Recognition of a Streptomyces ATP-binding protein by a nanobody

This site on a Streptomyces ATP-binding protein posed a mixed chemical problem. A largely nonpolar helix face lay beside a strand bearing serine, histidine and arginine, so a binder had to cover hydrocarbon while compensating polar groups for any water it displaced. Every structure and binding effect described here was predicted by computation, not measured.

Target sequence, possibly a single domain: MAHGPRAPREARRIARGVLEEAWRVGGETVDAMLLVVSELVTNAVEHARPHLSLRLHREHADRRIWISLTDGGPAAREGAWTASCAADEHGRGMAVIAALSAAHGTSTHPDGRATHWACLRTPA

Starting nanobody: QVQLVESGGGSVQAGGSLRLSCAASGSLSRFQMMAWFRQAPGKGREGVAVIGLGTSYADAVKGRFTISQDNAKNTLYLQMNSLKPEDTAMYYCAASNSFIIYLDGGFLPEYDYWGQGTQVTVSS

This is the structural model for those sequences.
Amino acid sequence: MAHGPRAPREARRIARGVLEEAWRVGGETVDAMLLVVSELVTNAVEHARPHLSLRLHREHADRRIWISLTDGGPAAREGAWTASCAADEHGRGMAVIAALSAAHGTSTHPDGRATHWACLRTPA
Amino acid sequence: QVQLVESGGGSVQAGGSLRLSCAASGSLSRFQMMAWFRQAPGKGREGVAVIGLGTSYADAVKGRFTISQDNAKNTLYLQMNSLKPEDTAMYYCAASNSFIIYLDGGFLPEYDYWGQGTQVTVSS
């Protein structure tokens, strides 16, 4: 299981490769996307059950990139994403995601897993 | 729409080789990732090999299995050498429109398209 600071760093490193090498996304846009990745992964490491998977998807037609993280659901009822987002550093993560994203949200799955997603635009 | 069809499975003695093929109904270049998974009786589906930006292998098959693709034939391959009884399983081809990154050693079958599977049986 990945630990706090290492998991976001590793996720950012891999995501940077996808964005820059595979998709040729420009510098400032990459930085915004990596910040969203960091916030999603950090919150899941701190508040959610394993396993963690990060999905990156590009929609060429609308110049959008979707970033989502799926986890095993809340580690404890008090550790839910909502509680995390309501406090000090806790609310800052969702504010960052909201500020950088065209849209964002959370979906729950029948098996108890949760997916937290954000959609960001890429320049033409 | 997208169809993936596996072939090349069968029975073989330990130490033998098999080559699995996965024919896609469309161009492989539309997928961000392709992979082989396997499922032994009574176990969950596990990742075997993945091809995307580069290639990755499960520890149990490293050095023995090689994933490759032929875009001209729209076919994904798994060359399996030095087969062991523990490799006995139903093998599945999978493809994704997205990059999927596993952050904590879990391996969830979150791919978008799946084949029907081909059985590999390795005798002692």
């Amino acid at each position: 299981m990945a630990h706090g600071p290492r998991a976001p760093r590793e996720a950012r490193r891999i995501a940077r490769g996808v964005l820059e090498e595979a998709w040729r996304v420009g510098g400032e846009t990459v930085d915004a996307m990596l910040l969203v990745v960091s916030e999603l992964v950090t919150n899941a490491v701190e508040h959610a059950r394993p396993h963690l998977s990060l999905r990156l998807h590009r929609e060429h037609a609308d110049r959008r990139i979707w970033i989502s993280l799926t986890d095993g659901g809340p580690a404890a009822r008090e550790g839910a994403w909502t509680a995390s987002c309501a406090a000090d550093e806790h609310g800052r993560g969702m504010a960052v995601i909201a500020a950088l994203s065209a849209a964002h949200g959370t979906s729950t799955h029948p098996d108890g897993r949760a997916t937290h997603w954000a959609c960001l635009r890429t320049p033409a | 729409q997208v169809q993936l069809v596996e072939s090349g499975g069968g029975s073989v003695q330990a130490g033998g080789s098999l080559r699995l093929s996965c024919a896609a109904s469309g161009s492989l270049s539309r997928f961000q990732m392709m992979a082989w998974f396997r499922q032994a009786p009574g176990k969950g589906r596990e990742g075997v090999a993945v091809i995307g930006l580069g290639t990755s292998y499960a520890d149990a098959v490293k050095g023995r299995f090689t994933i490759s693709q032929d875009n001209a034939k729209n076919t994904l391959y798994l060359q399996m050498n030095s087969l062991k009884p523990e490799d006995t399983a139903m093998y599945y081809c999978a493809a994704s429109n997205s990059f999927i990154i596993y952050l904590d050693g879990g391996f969830l079958p979150e791919y978008d398209y799946w084949g029907q599977g081909t059985q590999v049986t390795v005798s002692s």

Numbering ran sequentially along each chain, not by an antibody scheme, and all mutations were in the nanobody. At the start, Phe99, Ile101 and Leu103 of its CDR3 loop paired backbone to backbone with target Leu56, Leu54 and Leu52, while CDR1 and CDR2 met the helix. Each design was made from the current lead, initially the starting nanobody, and compared with it.

1. The mutations p.Leu53Tyr and p.Gly54Ile replaced a CDR2 leucine resting on target Val18 and Ala22 and a glycine with no lasting contact. Predicted affinity increased, and this design became the current lead. Tyr53 lay along target Gly17, Val18 and Glu21, hydrogen-bonding to the glutamate, and Ile54 reached target Ile14. Broader coverage of the helix probably helped, though neither mutation was tested alone.

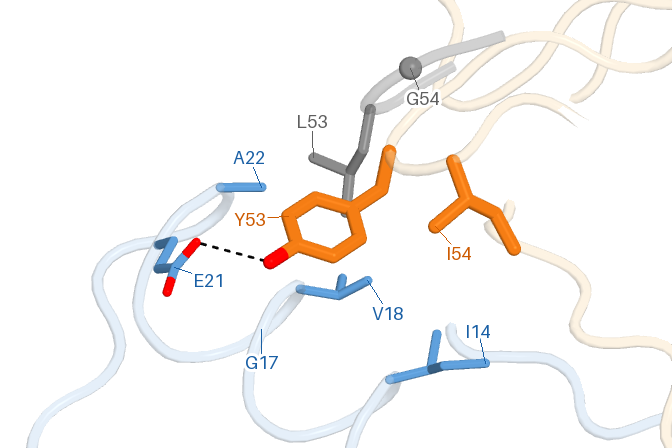
Mutations p.Leu53Tyr and p.Gly54Ile near target Ile14, Val18 and Glu21, with old side chains gray, new ones orange and target residues blue. The close-ups each come from a single predicted structure, whose polar contacts are dashed; a bond that most other predictions lack is treated as absent in the text.

2. In CDR3, p.Asn97Thr and p.Ser98Gln altered an asparagine that grazed target His57 and a serine hydrogen-bonded to target Arg55 and His57. Computed binding went down sharply. Thr97 remained peripheral, while Gln98 bonded to the arginine but no longer to the histidine. Glutamine may have been too long to reproduce the serine's geometry.

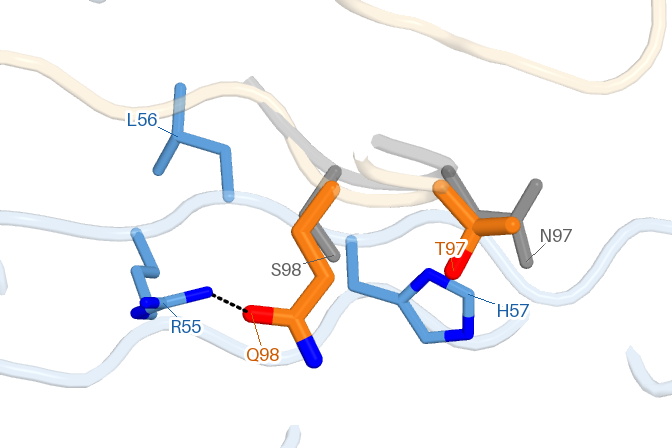
Mutations p.Ser98Gln and p.Asn97Thr beside target Arg55, Leu56 and His57.

3. The pair p.Leu103Val and p.Gly105Tyr changed a leucine nestled among target Ala11, Val41 and Leu52 and a glycine skimming target His51. The design was a poorer predicted binder. Val103 kept its backbone pairing but exchanged target Ala11 for Ala7, and Tyr105 met target His51 and the Met1 backbone. The shorter valine perhaps filled the nonpolar recess less well.

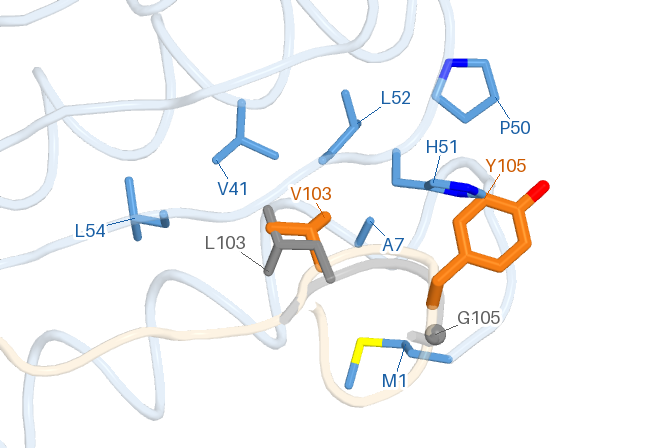
Mutations p.Leu103Val and p.Gly105Tyr with target Ala7, Val41, His51 and Leu52.

4. Aromatic rings were removed by p.Tyr53Gly, p.Phe99Gly and p.Tyr102Leu. Tyr53 had covered the helix, Phe99 had touched target Val18, and Tyr102 had leaned on target Ser53. Predicted affinity decreased greatly, and the nanobody could not be placed reliably. Lost packing and the flexibility of glycine were plausible causes.

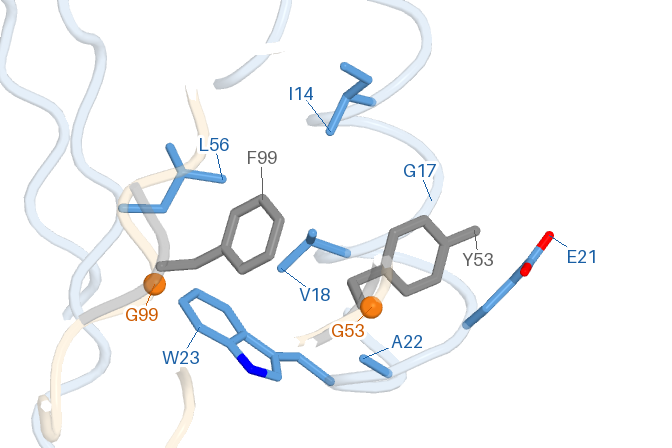
Mutations p.Phe99Gly and p.Tyr53Gly, superimposed on the earlier pose, near target Val18, Glu21 and Leu56.

5. With p.Tyr53Trp, p.Ser96Tyr and p.Phe99Ser, the same helix-facing rings changed along with a serine that brushed target Arg55. This design was predicted to bind far more weakly. No dependable pose emerged to explain why, although removal of the ring at position 99 was shared with the preceding design.

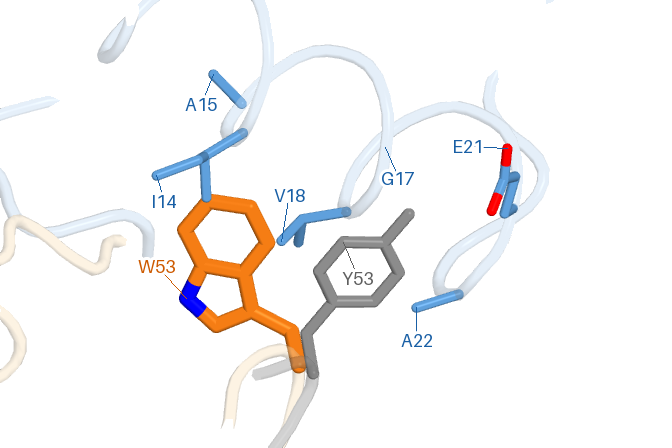
Mutation p.Tyr53Trp, superimposed on the earlier pose, near target Gly17, Val18 and Glu21.

6. The mutations p.Asn97Lys and p.Phe99Tyr replaced the asparagine bordering target His57 and the phenylalanine on target Val18. Computed binding went up, and both entered the current lead. Tyr99 preserved the packing and backbone pairing while reaching target Ile14, Lys97 stayed marginal, and binder Leu108 gained contact with target His51. Extending the ring may have improved its fit, but a contribution from lysine could not be excluded.

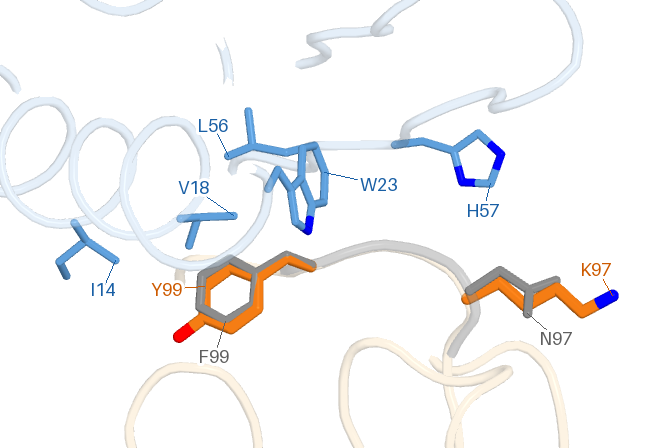
Mutations p.Phe99Tyr and p.Asn97Lys with target Ile14, Val18 and His57.

7. Next, p.Ser98Trp and p.Gly105Lys enlarged the serine bonded to target Arg55 and His57 and the glycine near target His51. A much poorer predicted binder resulted. Trp98 spread over target Arg55, Leu56, His57 and Trp66, and Lys105 lay against target His51. The added surface apparently could not replace the serine's hydrogen bonds.

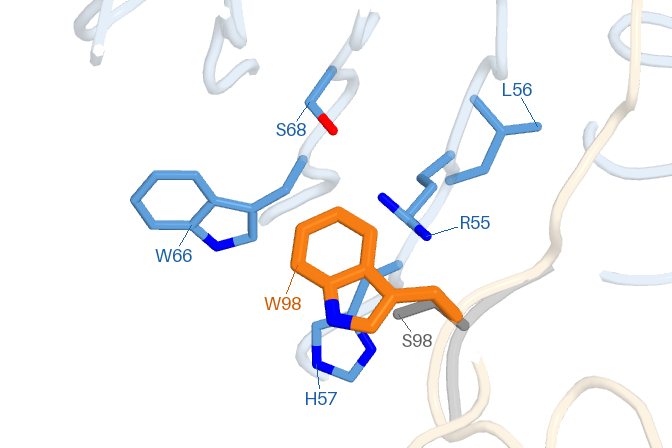
Mutation p.Ser98Trp beside target Arg55, His57 and Trp66.

8. This design combined p.Ile101Gln, p.Leu103Arg and p.Asp104Lys. Ile101 had contacted target Ile14, Ala15 and Leu54, Leu103 had occupied its recess, and Asp104 had bonded to target His51 and the Leu52 backbone. Computed binding went down steeply, leaving no credible pose. Placing polar or charged groups against hydrocarbon was a likely cost.

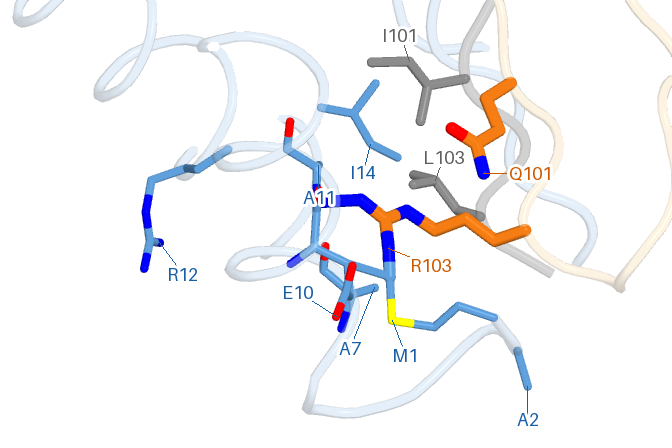
Mutations p.Leu103Arg and p.Ile101Gln near target Ala7, Ala11 and Ile14.

9. Together, p.Ile54Asn, p.Ser98Ala and p.Leu103Arg altered the isoleucine on target Ile14, the hydrogen-bonding serine and the recessed leucine. They were predicted to impair binding severely. Asn54 made no lasting contact, Ala98 packed without hydrogen bonds, and Arg103 only skirted target Leu52 and Ser53. Any of these losses could have contributed.

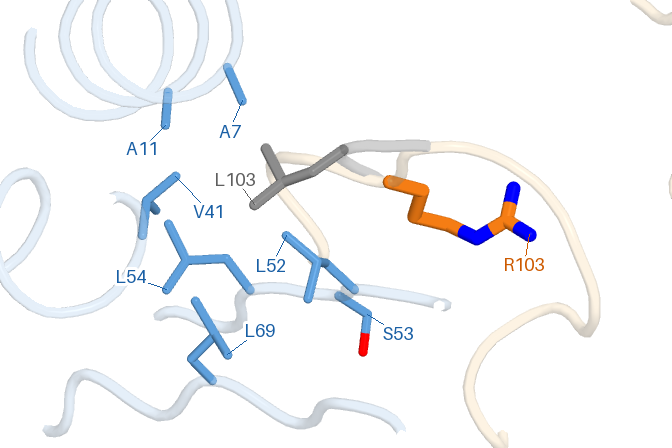
Mutation p.Leu103Arg with target Ala11, Val41 and Leu52.

10. The pair p.Ser98Phe and p.Tyr102Glu replaced the same serine and a tyrosine then lightly touching target Met1, Leu52 and Ser53. Predicted affinity decreased markedly. Glu102 made only glancing contact, and Phe98 rested on target Arg55 and His57 without hydrogen bonds, again suggesting that the hydroxyl mattered.

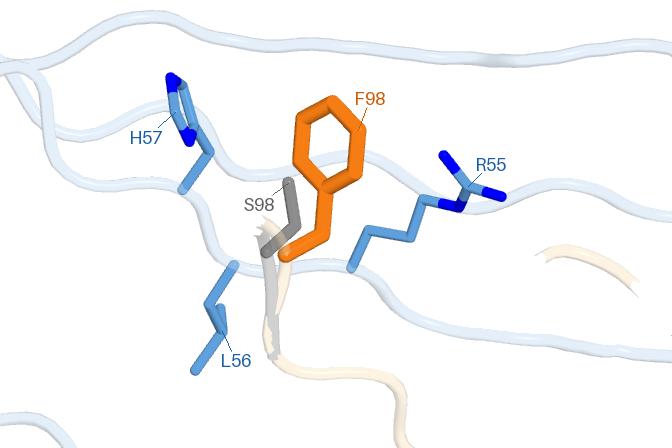
Mutation p.Ser98Phe beside target Arg55, Leu56 and His57.

11. In p.Tyr99Leu and p.Ile101Val, smaller residues replaced the tyrosine on target Ile14 and Val18 and the isoleucine on target Ile14, Ala15 and Leu54. The design was predicted to bind much more weakly. Backbone pairing survived, but Leu99 shifted its packing from target Ile14 to Leu56, and Val101 packed only against target Ile14. The space between strand and helix seemed to need fuller side chains.

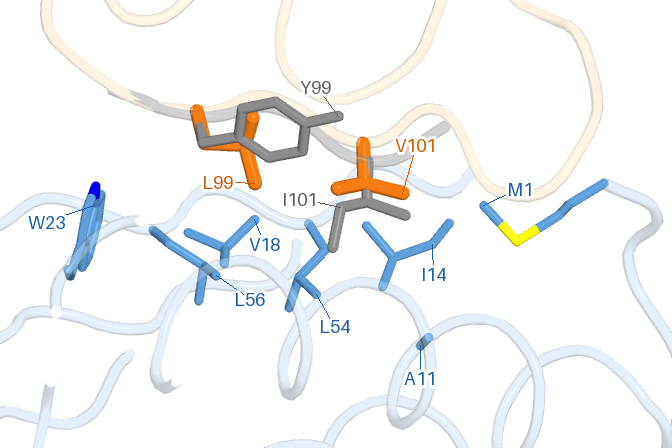
Mutations p.Ile101Val and p.Tyr99Leu with target Ile14, Val18, Leu54 and Leu56.

12. Acidic groups were redistributed by p.Asp104Asn, p.Gly106Glu and p.Asp112Glu. Asp104 had bonded to target His51 and the Leu52 backbone, Gly106 had lacked a steady partner, and Asp112 had scarcely reached target Arg55. Predicted affinity increased, and the current lead took on all three mutations. Asn104 kept the backbone bond, Glu106 took over the bond to the histidine, and Glu112 formed a salt bridge with the arginine. Glutamate's reach probably positioned the charges better.

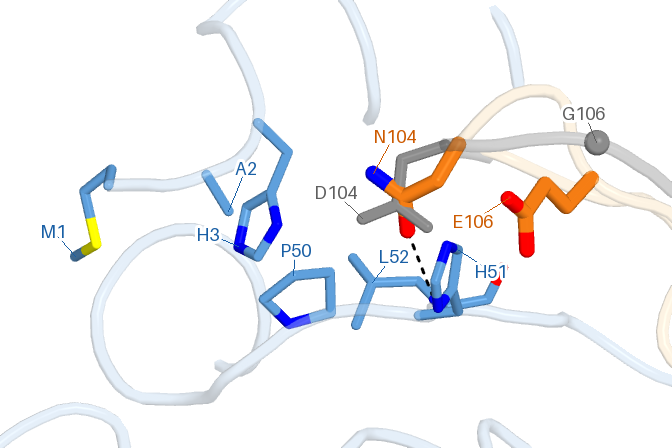
Mutations p.Asp104Asn and p.Gly106Glu near target His51 and Leu52.

13. The mutations p.Gln32Asn, p.Lys97Arg and p.Glu106Gly changed a CDR1 glutamine bonded to target Trp23, the lysine near target His57 and the glutamate bonded to target His51. Computed binding was essentially unchanged, and the current lead was retained. Asn32 and Gly106 lacked those hydrogen bonds, and Arg97 remained peripheral. Perhaps the bonds were worth little, or new packing of binder Tyr99 against target Ala22 and Trp23 compensated.

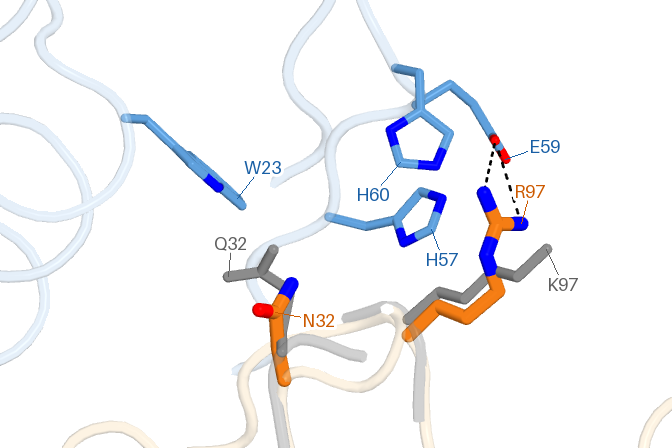
Mutations p.Gln32Asn and p.Lys97Arg with target Trp23 and His57.

14. With p.Ser98Leu and p.Ile100Asp, the serine bonded to target Arg55 and His57 changed alongside an isoleucine lying against that arginine. The result was a far poorer predicted binder with no trustworthy pose. Aspartate could in principle pair with arginine, but that apparently did not offset losing the hydroxyl and the nonpolar contact.

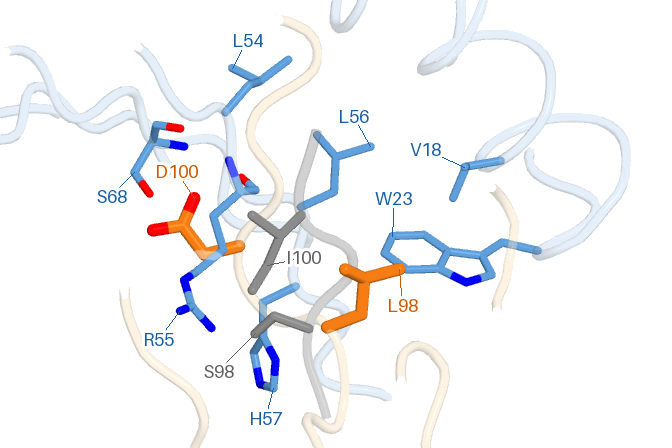
Mutations p.Ser98Leu and p.Ile100Asp, superimposed on the earlier pose, near target Arg55 and His57.

15. The pair p.Asn104Arg and p.Glu110Asp replaced the asparagine at target His51 and Leu52 and a glutamate bonded to target Ser53 and Arg55. Computed binding went down. Arg104 met target Pro50 and the Leu52 backbone, while binder Glu106 lost target His51. Asp110 gave up target Ser53 but gained a salt bridge with target Arg113. Disruption of the polar network may have outweighed that gain.

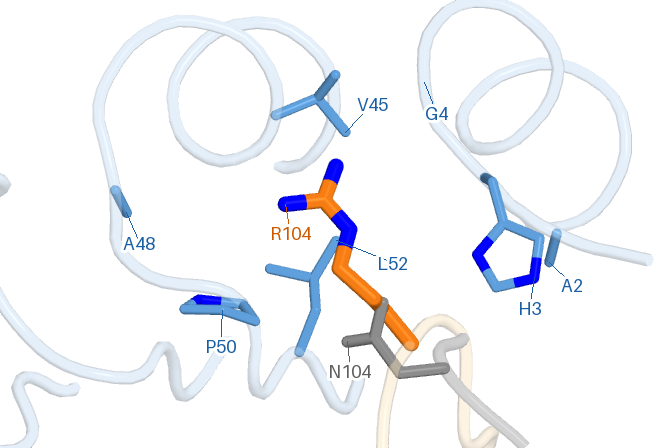
Mutation p.Asn104Arg near target Pro50 and Leu52.

Design 12 was the best overall and was predicted to bind far more tightly than the starting nanobody, with a confidently modelled interface. It carried p.Leu53Tyr, p.Gly54Ile, p.Asn97Lys, p.Phe99Tyr, p.Asp104Asn, p.Gly106Glu and p.Asp112Glu.

Final nanobody: QVQLVESGGGSVQAGGSLRLSCAASGSLSRFQMMAWFRQAPGKGREGVAVIGYITSYADAVKGRFTISQDNAKNTLYLQMNSLKPEDTAMYYCAASKSYIIYLNGEFLPEYEYWGQGTQVTVSS

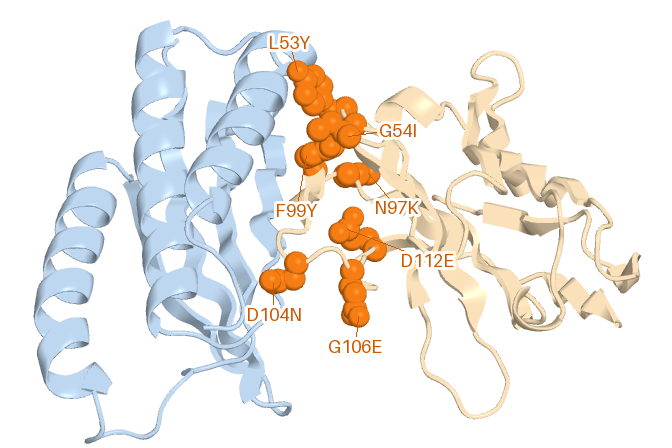
The final complex, with the target pale blue, the nanobody pale orange and side chains differing from the start as orange spheres.

The predictions favored a CDR3 paired with the target strand and anchored by substantial hydrophobic side chains: an aromatic ring at binder position 99, isoleucine at 101 and leucine at 103. They also favored a small hydrogen-bonding serine at 98, since every design that replaced it fared much worse. Tyr53 and Ile54 suited the helix, while Asn104 and glutamates at 106, 110 and 112 suited the polar surface around target His51, Ser53 and Arg55. Binder positions 32, 97 and 106 appeared more tolerant. Because mutations always came in groups, these assignments remained inferences. The changes to avoid, on this evidence, were replacing Ser98, shrinking the hydrophobic anchors or making them polar, and putting a positive charge at 104.